# Designing an antibody Fv against an HMA domain-containing protein

The target is an HMA domain-containing protein from an Alphaproteobacteria bacterium.

Target sequence: MSVGTAASALDKTLVTAATQENKTLSFAIENMTCALCPITVRKAMEQVSGVEEVKVDFEAKTATVIFDPKRATPEAIAAASTNAGYPAQVIGKN

Starting Fv, with its heavy chain (HC) and light chain (LC) each numbered sequentially: VH: QVQLLESGAELARPGASVKLSCKASGYTFTDYGIQWVRQRPGQGLEWIGAIDPYTGSARYSQKFKGKATLTADTSSSTASMQLSSLASEDSAVYYCARFLFPFDYWGQGTSVTVSS VL: DIQMTQSPSSLSASLGGKVTITCKANQDISNYLAWYQHKPGKGPRLLIYYASNLQSGISSRFSGSGSGRDYSFSISNLEPEDAATYYCLQWSHSPETFGGGTKLEIK

The predicted pose of the binder on its target:
């Protein structure tokens, strides 16, 4: 019985942890000035494949999105909000 | 089919409180906001406030802060509005409406009559 | 708060005719404007949203136009069932605000 069996199990665990690399980005949201406008933004962004979570901050006029970068792009997420009537731009991308 | 079913008519004395309900069916309750509107006799429509059932966050027009309290129960798909310290000027028909892009489905209205 | 000035407050028109109702906002509302029909004893019915989009299931006799602060709503080929009170609503800024309403009578 080889150390390879134990190393394979550990490697799978490490690889799984290392390959789960969701990204978090924030977006500035225009026209989000009504009480329930945040719901429209959240629903639109959540429908993008690869988006896992959207938190909309009405006072800051931002949406913070957790997503799988292999399945979703910041551009597609911003476009979803924009097409719902709330223009969106990524914040803080250097 | 989307439906919003409001609770029945209310008779109340001045100073009392009433709780109006709006039961939603035919859609995912937490995907849409619920807004409340009133119409006093002979008057136009007035926006009261709105609630996001997913977060429970509510916002009110300044006129109704302290008068109205909005809640949502996701397990029963029901939005509620409590009206406190009732006075004769609170006699009206109260509507709930679903929000996404604007108020696309409305309840049938709940009459509240406040009499001394 | 955004004030919506709706005109006229009432009007009377003949069957088969056309009417136009206006709403003016005191600031730009970027087409976040809807038109509703309200009959006694019923909840309001959405006719037009986002200034000019006809709601599903609503007759094409209803139309909306405008931008910025100035919006119009028209009903063509009037029918007896069009007798109602019509409201504009802005939902660009909270608090959402209604126009004062237009009572339409069909004579």
């Amino acid at each position: 019985m080889s150390v390879g069996t134990a190393a394979s199990a550990l490697d799978k665990t490490l690889v799984t942890a290392a390959t789960q690399e969701n990204k978090t980005l924030s977006f500035a949201i225009e026209n989000m000035t009504c009480a329930l406008c945040p719901i429209t933004v959240r629903k639109a962004m959540e429908q993008v494949s690869g988006v896992e979570e959207v938190k909309v901050d009405f006072e800051a006029k931002t949406a913070t999105v957790i997503f799988d970068p292999k399945r979703a792009t910041p551009e597609a997420i911003a476009a979803a909000s924009t097409n719902a009537g709330y223009p969106a731009q990524v914040i803080g991308k250097n | 089919q989307v439906q919003l079913l409001e609770s029945g008519a209310e008779l109340a004395r001045p100073g009392a409180s009433v709780k109006l309900s709006c039961k939603a069916s035919g859609y995912t309750f937490t995907d849409y906001g619920i807004q409340w509107v009133r119409q006093r006799p002979g008057q136009g429509l007035e926006w009261i406030g709105a609630i996001d059932p997913y977060t429970g966050s509510a916002r009110y027009s300044q006129k109704f802060k302290g008068k109205a309290t909005l809640t949502a129960d996701t397990s029963s798909s029901t939005a509620s509005m409590q009206l406190s310290s009732l006075a004769s000027e609170d006699s009206a028909v109260y509507y709930c409406a679903r929000f996404l892009f604007p108020f696309d489905y409305w309840g049938q209205g709940t009459s509240v009559t406040v009499s001394s | 708060d955004i004030q919506m000035t709706q005109s006229p407050s009432s009007l009377s028109a003949s069957l088969g005719g056309k009417v136009t109702i206006t709403c003016k906002a005191n600031q730009d509302i970027s087409n976040y404007l809807a038109w509703y029909q309200h009959k006694p004893g019923k909840g309001p019915r959405l006719l037009i949203y986002y200034a000019s989009n006809l709601q599903s299931g609503i007759s094409s006799r209803f139309s909306g136009s405008g931008s910025g602060r100035d919006y119009s709503f028209s009903i063509s080929n009037l029918e007896p069932e069009d007798a109602a009170t019509y409201y504009c609503l802005q939902w660009s800024h909270s608090p959402e605000t209604f126009g004062g309403g237009t009572k339409l009578e069909i004579k």

All structures and binding effects described here are computed predictions, not measurements.

## Along the target's T33–L36 loop

The LC H93N mutant is about equal to the starting Fv as a predicted binder. H93, in LC CDR3, rests against target T33, while the smaller asparagine only grazes target T33 and C34. Elsewhere, the HC T30 backbone gains a hydrogen bond to target R42. The histidine's contact appears dispensable, and the parent sequence stays as it is.

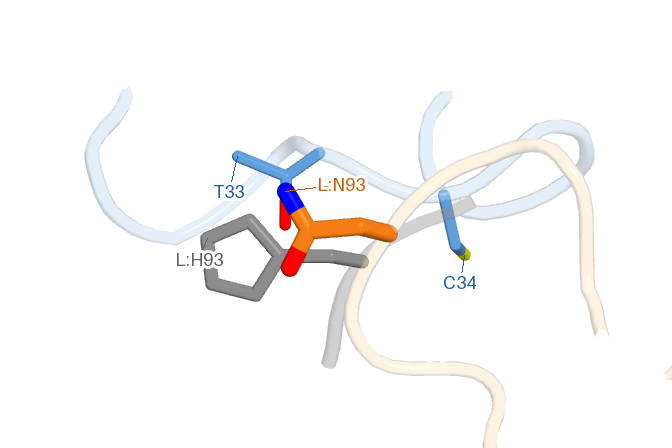
LC H93N near target T33 and C34, with the old side chain in gray, the new one in orange and target residues in blue. Only one of the repeated predictions is pictured each time, with dashes for its possible hydrogen bonds; the text goes by what most predictions agree on, which may be fewer bonds.

HC F99W, in CDR3, also leaves predicted binding essentially unchanged. Both aromatic side chains lie against target L36, a natural partner for a nonpolar ring. The HC T30 hydrogen bond appears again, along with one from LC E96 to the backbone of target A35, but these bring no net advantage and the replacement is not kept.

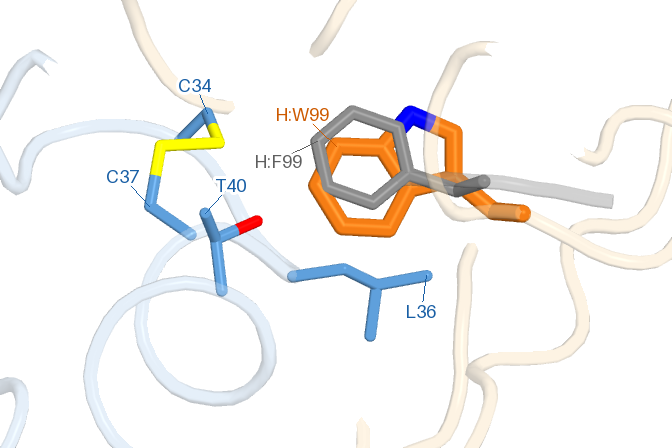
HC F99W with target C34, L36, C37 and T40.

## Facing the target's I39–K43 helix

The double mutant HC G33S+Y54F is a poorer predicted binder. In the parent sequence, G33 of CDR1 lightly touches target L36 and I39, and Y54 of CDR2 leans on target R42. The mutant cannot be placed reliably on the target, so its contacts are unknown. Serine may crowd a tight space, or the tyrosine hydroxyl may be missed, but the two effects cannot be separated. Both replacements are discarded.

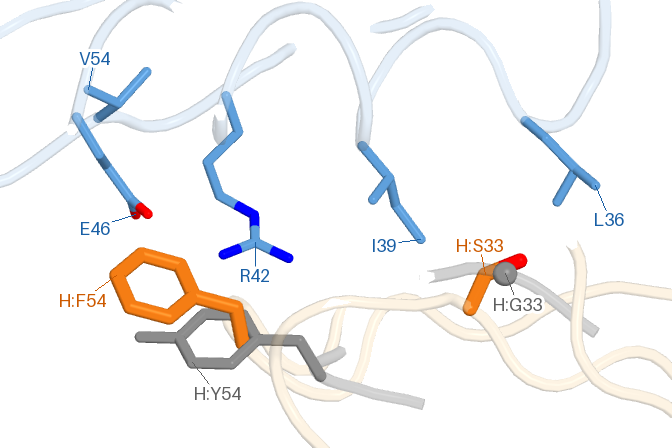
HC G33S+Y54F with target L36, I39, R42, E46 and V54.

HC L100P likewise gives a poorer predicted binder and is dropped. The CDR3 leucine sits against target T40 and K43, whereas the proline mutant has no dependable binding geometry. Proline restricts the backbone and lacks an amide hydrogen, so it may distort the loop.

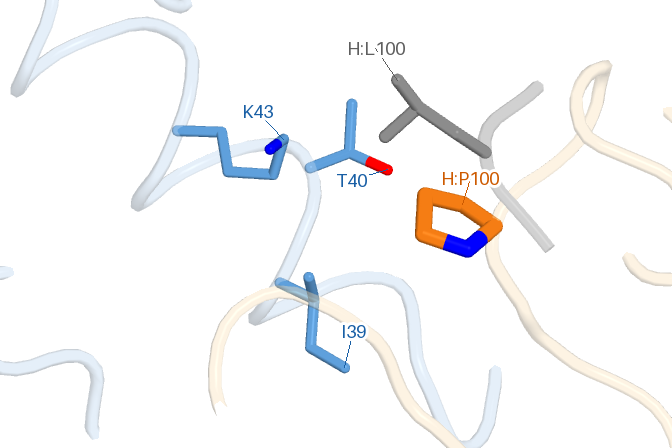
HC L100P with target I39, T40 and K43.

## The rim and center of the interface

With LC Y32R, the Fv is a better predicted binder. The CDR1 tyrosine contacts target N31 and hydrogen bonds to the backbone of target G85. Arginine instead bonds to the N31 backbone and lies against target Y86. Its flat, charged guanidinium group suits both a backbone carbonyl and an aromatic ring, which may explain the gain. The HC T30 and LC E96 hydrogen bonds also form, although they accompanied HC F99W without benefit. This mutant becomes the parent sequence.

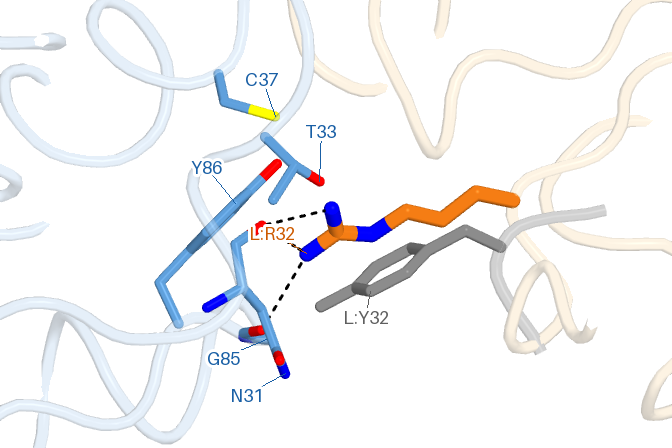
LC Y32R with target N31, T33, C37, G85 and Y86.

LC S94G makes a poorer predicted binder than this new parent. S94, in CDR3, forms a backbone-to-backbone hydrogen bond with target T33 and fits against target C34 and A35. Glycine keeps that bond but loses the packing, and the bond from LC E96 to target A35 disappears too. The small serine side chain seems to help seat the loop, and it is retained.

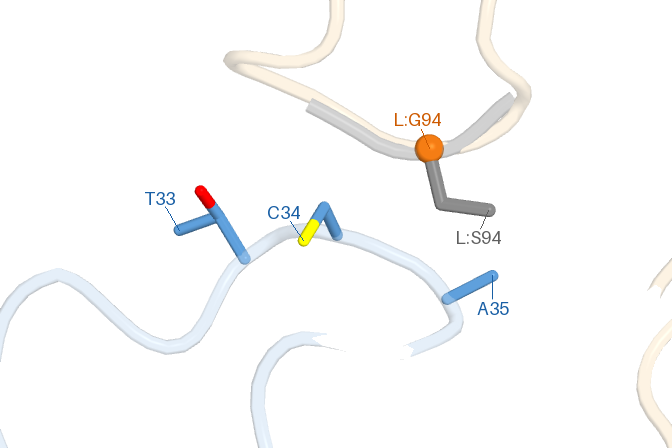
LC S94G with target T33, C34 and A35.

Predicted binding is about the same after HC T30S, in CDR1. The threonine backbone hydrogen bonds to target R42, while serine only brushes that residue. This bond evidently counts for little, consistent with its earlier appearance in neutral mutants. The parent sequence is unchanged.

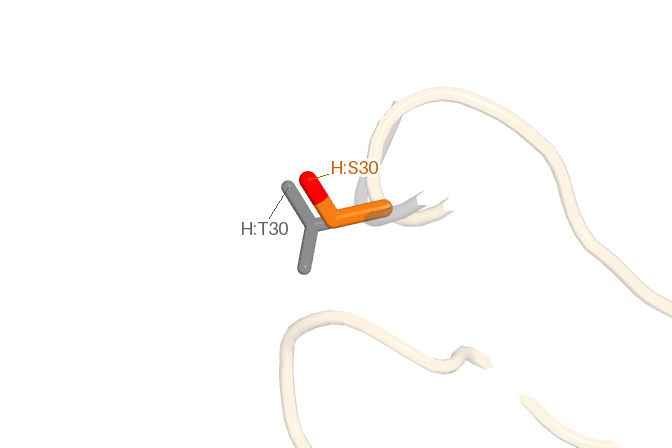
HC T30S, with no target residue close enough to be drawn.

HC F99W, now made in the presence of LC R32, yields a better predicted binder and is carried forward. Tryptophan covers target L36, just as phenylalanine does, so the contacts do not explain why the result differs from before. The larger ring may fit better once LC R32 is in place. A replacement that is neutral in one background can therefore be worth testing in another.

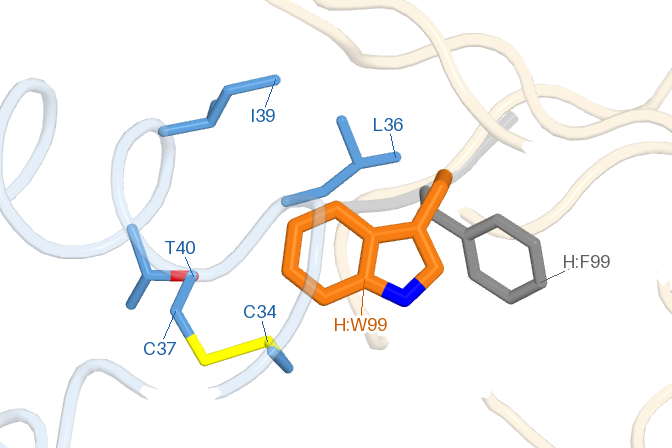
HC F99W with target C34, L36, C37, I39 and T40.

## The LC side of the interface

The LC E96Y mutant is a much poorer predicted binder. E96, in CDR3, hydrogen bonds to the backbone of target A35, and with tyrosine no reliable complex emerges. A bulky ring may not fit where the flexible carboxylate side chain reaches the target's main chain. Glutamate stays.

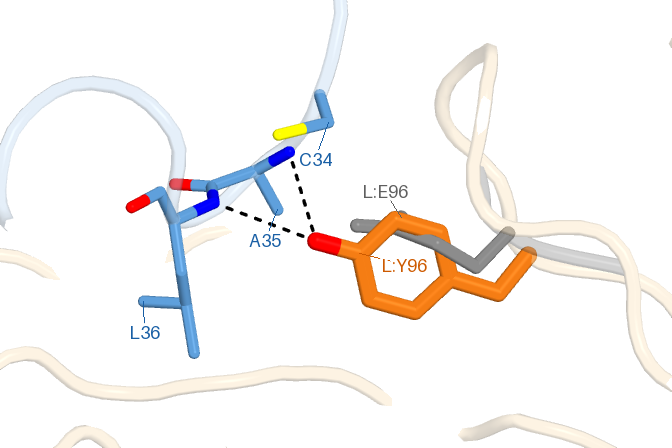
LC E96Y with target C34, A35 and L36.

LC R32N also produces a far poorer predicted binder and is rejected. Arginine bonds to the backbone of target N31 and packs against both N31 and Y86, whereas asparagine makes no lasting contact with the target. It is probably too short to span the gap that arginine and the original tyrosine both cross.

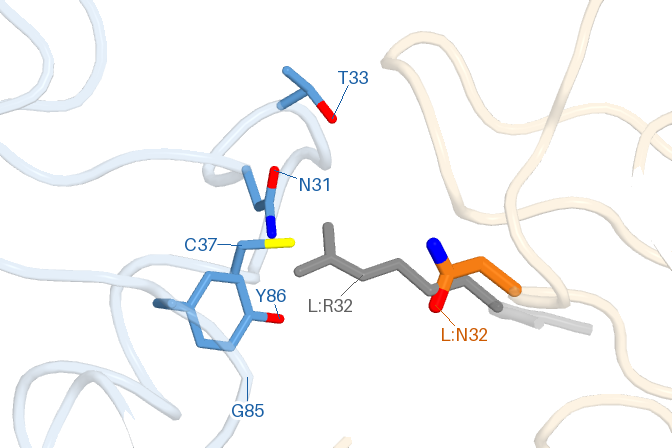
LC R32N with target N31, T33, C37, G85 and Y86.

Replacement LC W91Y, in CDR3, leaves the Fv a much poorer predicted binder. Tryptophan presses against target C34, which tyrosine scarcely reaches. Aromatic character alone seems insufficient here, and the broad indole surface is probably needed to cover the cysteine. W91 is kept.

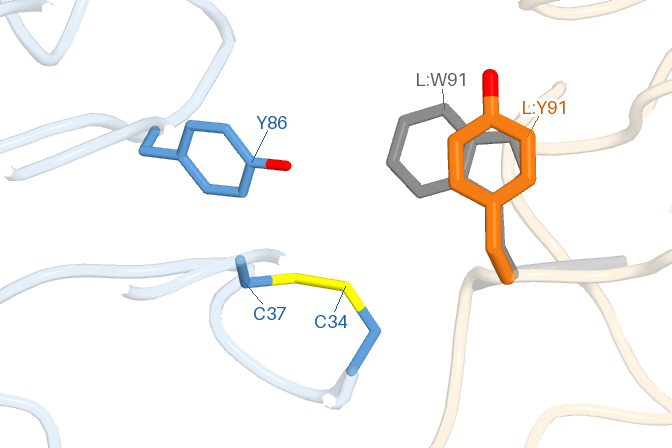
LC W91Y with target C34, C37 and Y86.

LC R32K is a far poorer predicted binder as well. Lysine preserves the positive charge and the hydrogen bond to the target N31 backbone, but loses the packing against target N31 and Y86. Together with the tyrosine and asparagine results, this suggests that the position rewards both reach and a flat surface, with arginine suiting it best. The parent sequence keeps R32.

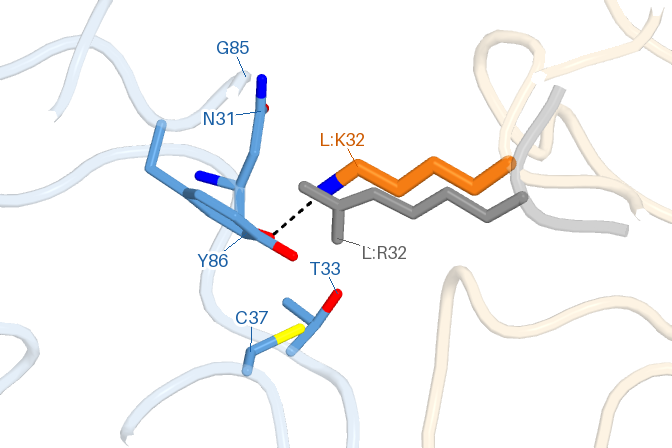
LC R32K with target N31, T33, C37, G85 and Y86.

## Contacts across both chains

HC Y32F, in CDR1, is a comparable predicted binder and is not adopted. The tyrosine hydrogen bonds to target K43 in the starting Fv, but in the current parent it only skims target I39. Phenylalanine makes similarly light contact with target I39 and K43, so the hydroxyl seems to have little left to do.

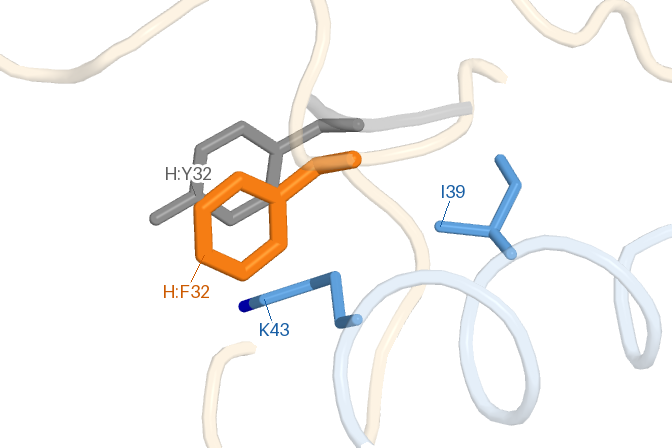
HC Y32F with target I39 and K43.

Repeated on the parent that carries HC W99, LC S94G again gives a poorer predicted binder. As before, the backbone bond to target T33 survives while the packing on target C34 and A35 is lost. The same result in two backgrounds strengthens the case for serine, which remains.

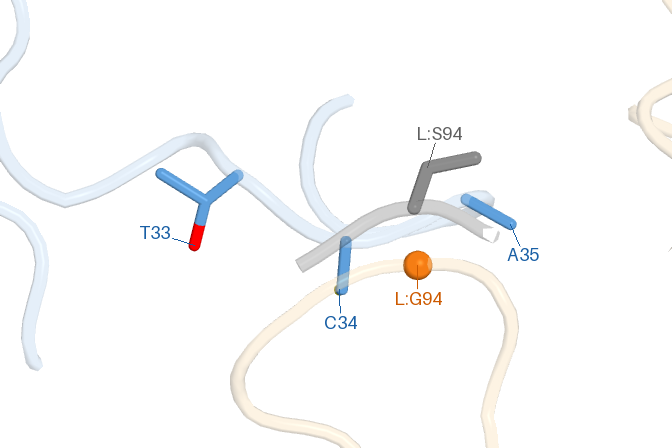
LC S94G with target T33, C34 and A35.

HC L100Q makes no appreciable difference to predicted binding and is left out. Leucine packs against target T40, and glutamine touches it only lightly. Since loosening this contact costs so little, the earlier loss with proline more likely reflects loop geometry than a need for leucine.

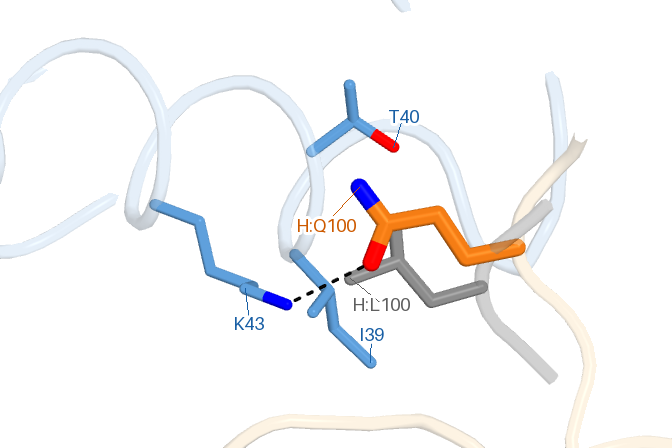
HC L100Q with target I39, T40 and K43.

The combination HC Y54K+LC H93N is a better predicted binder and becomes the parent sequence. Like the tyrosine, HC K54 lies along target R42, but it also forms a salt bridge with target E46, which may outweigh the repulsion from R42. LC N93 barely reaches target T33, where histidine made firmer contact. LC H93N alone was neutral in the starting Fv, which points toward the lysine, although neither replacement is tested alone in this background.

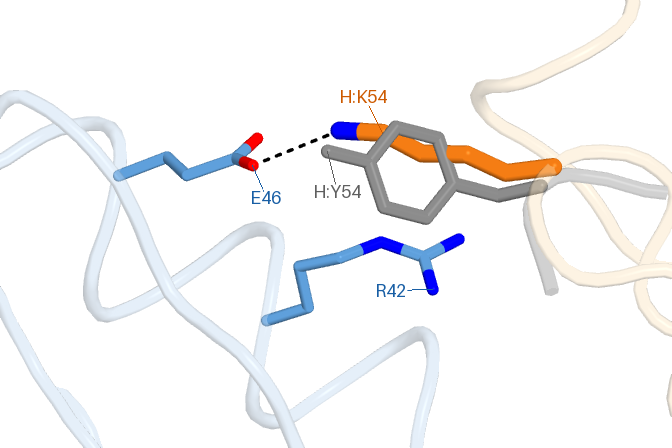
HC Y54K with target R42 and E46.

## What the target wants from a binder

The best design carries HC Y54K+F99W and LC Y32R+H93N. It is a far better predicted binder than the starting Fv, and its interface is modelled with confidence.

Final sequence: VH: QVQLLESGAELARPGASVKLSCKASGYTFTDYGIQWVRQRPGQGLEWIGAIDPKTGSARYSQKFKGKATLTADTSSSTASMQLSSLASEDSAVYYCARWLFPFDYWGQGTSVTVSS VL: DIQMTQSPSSLSASLGGKVTITCKANQDISNRLAWYQHKPGKGPRLLIYYASNLQSGISSRFSGSGSGRDYSFSISNLEPEDAATYYCLQWSNSPETFGGGTKLEIK

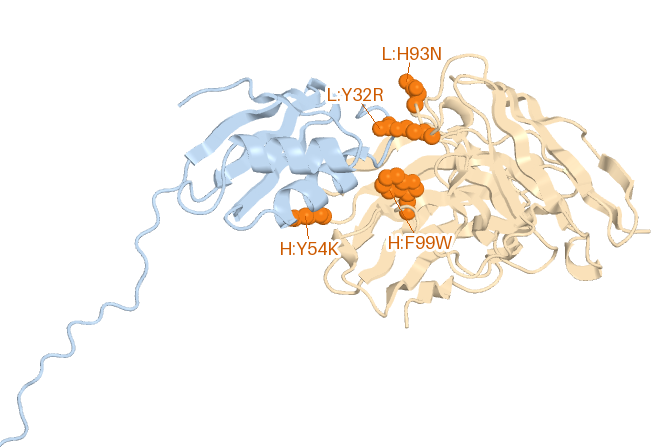
The whole final complex, with the target in pale blue, the binder in pale orange and side chains that differ from the start as orange spheres.

At the center, the predictions favor large aromatic side chains over the target's C34–L36 stretch: LC W91 on C34, and HC W99 on C34 and L36. They also favor polar partners for the exposed backbone of this loop, with LC S94 bonding to target T33 and LC E96 to target A35. At the rim, arginine at LC 32 is preferred, reaching both the target N31 backbone and the Y86 ring.

The target's charged helical surface is met by complementary charges. HC D52 pairs with target R42, HC R59 with target E59, and HC K54 with target E46, though the first two are untested and the third is tested only in combination. HC 30, 32 and 100 and LC 93 each tolerate at least one substitute.

The predictions disfavor asparagine or lysine at LC 32, tyrosine at LC 91 or 96, glycine at LC 94, proline at HC 100, and the pair HC G33S+Y54F. At LC 32 and 91, even a conservative replacement is predicted to be costly, so side-chain shape appears to matter as much as chemical class.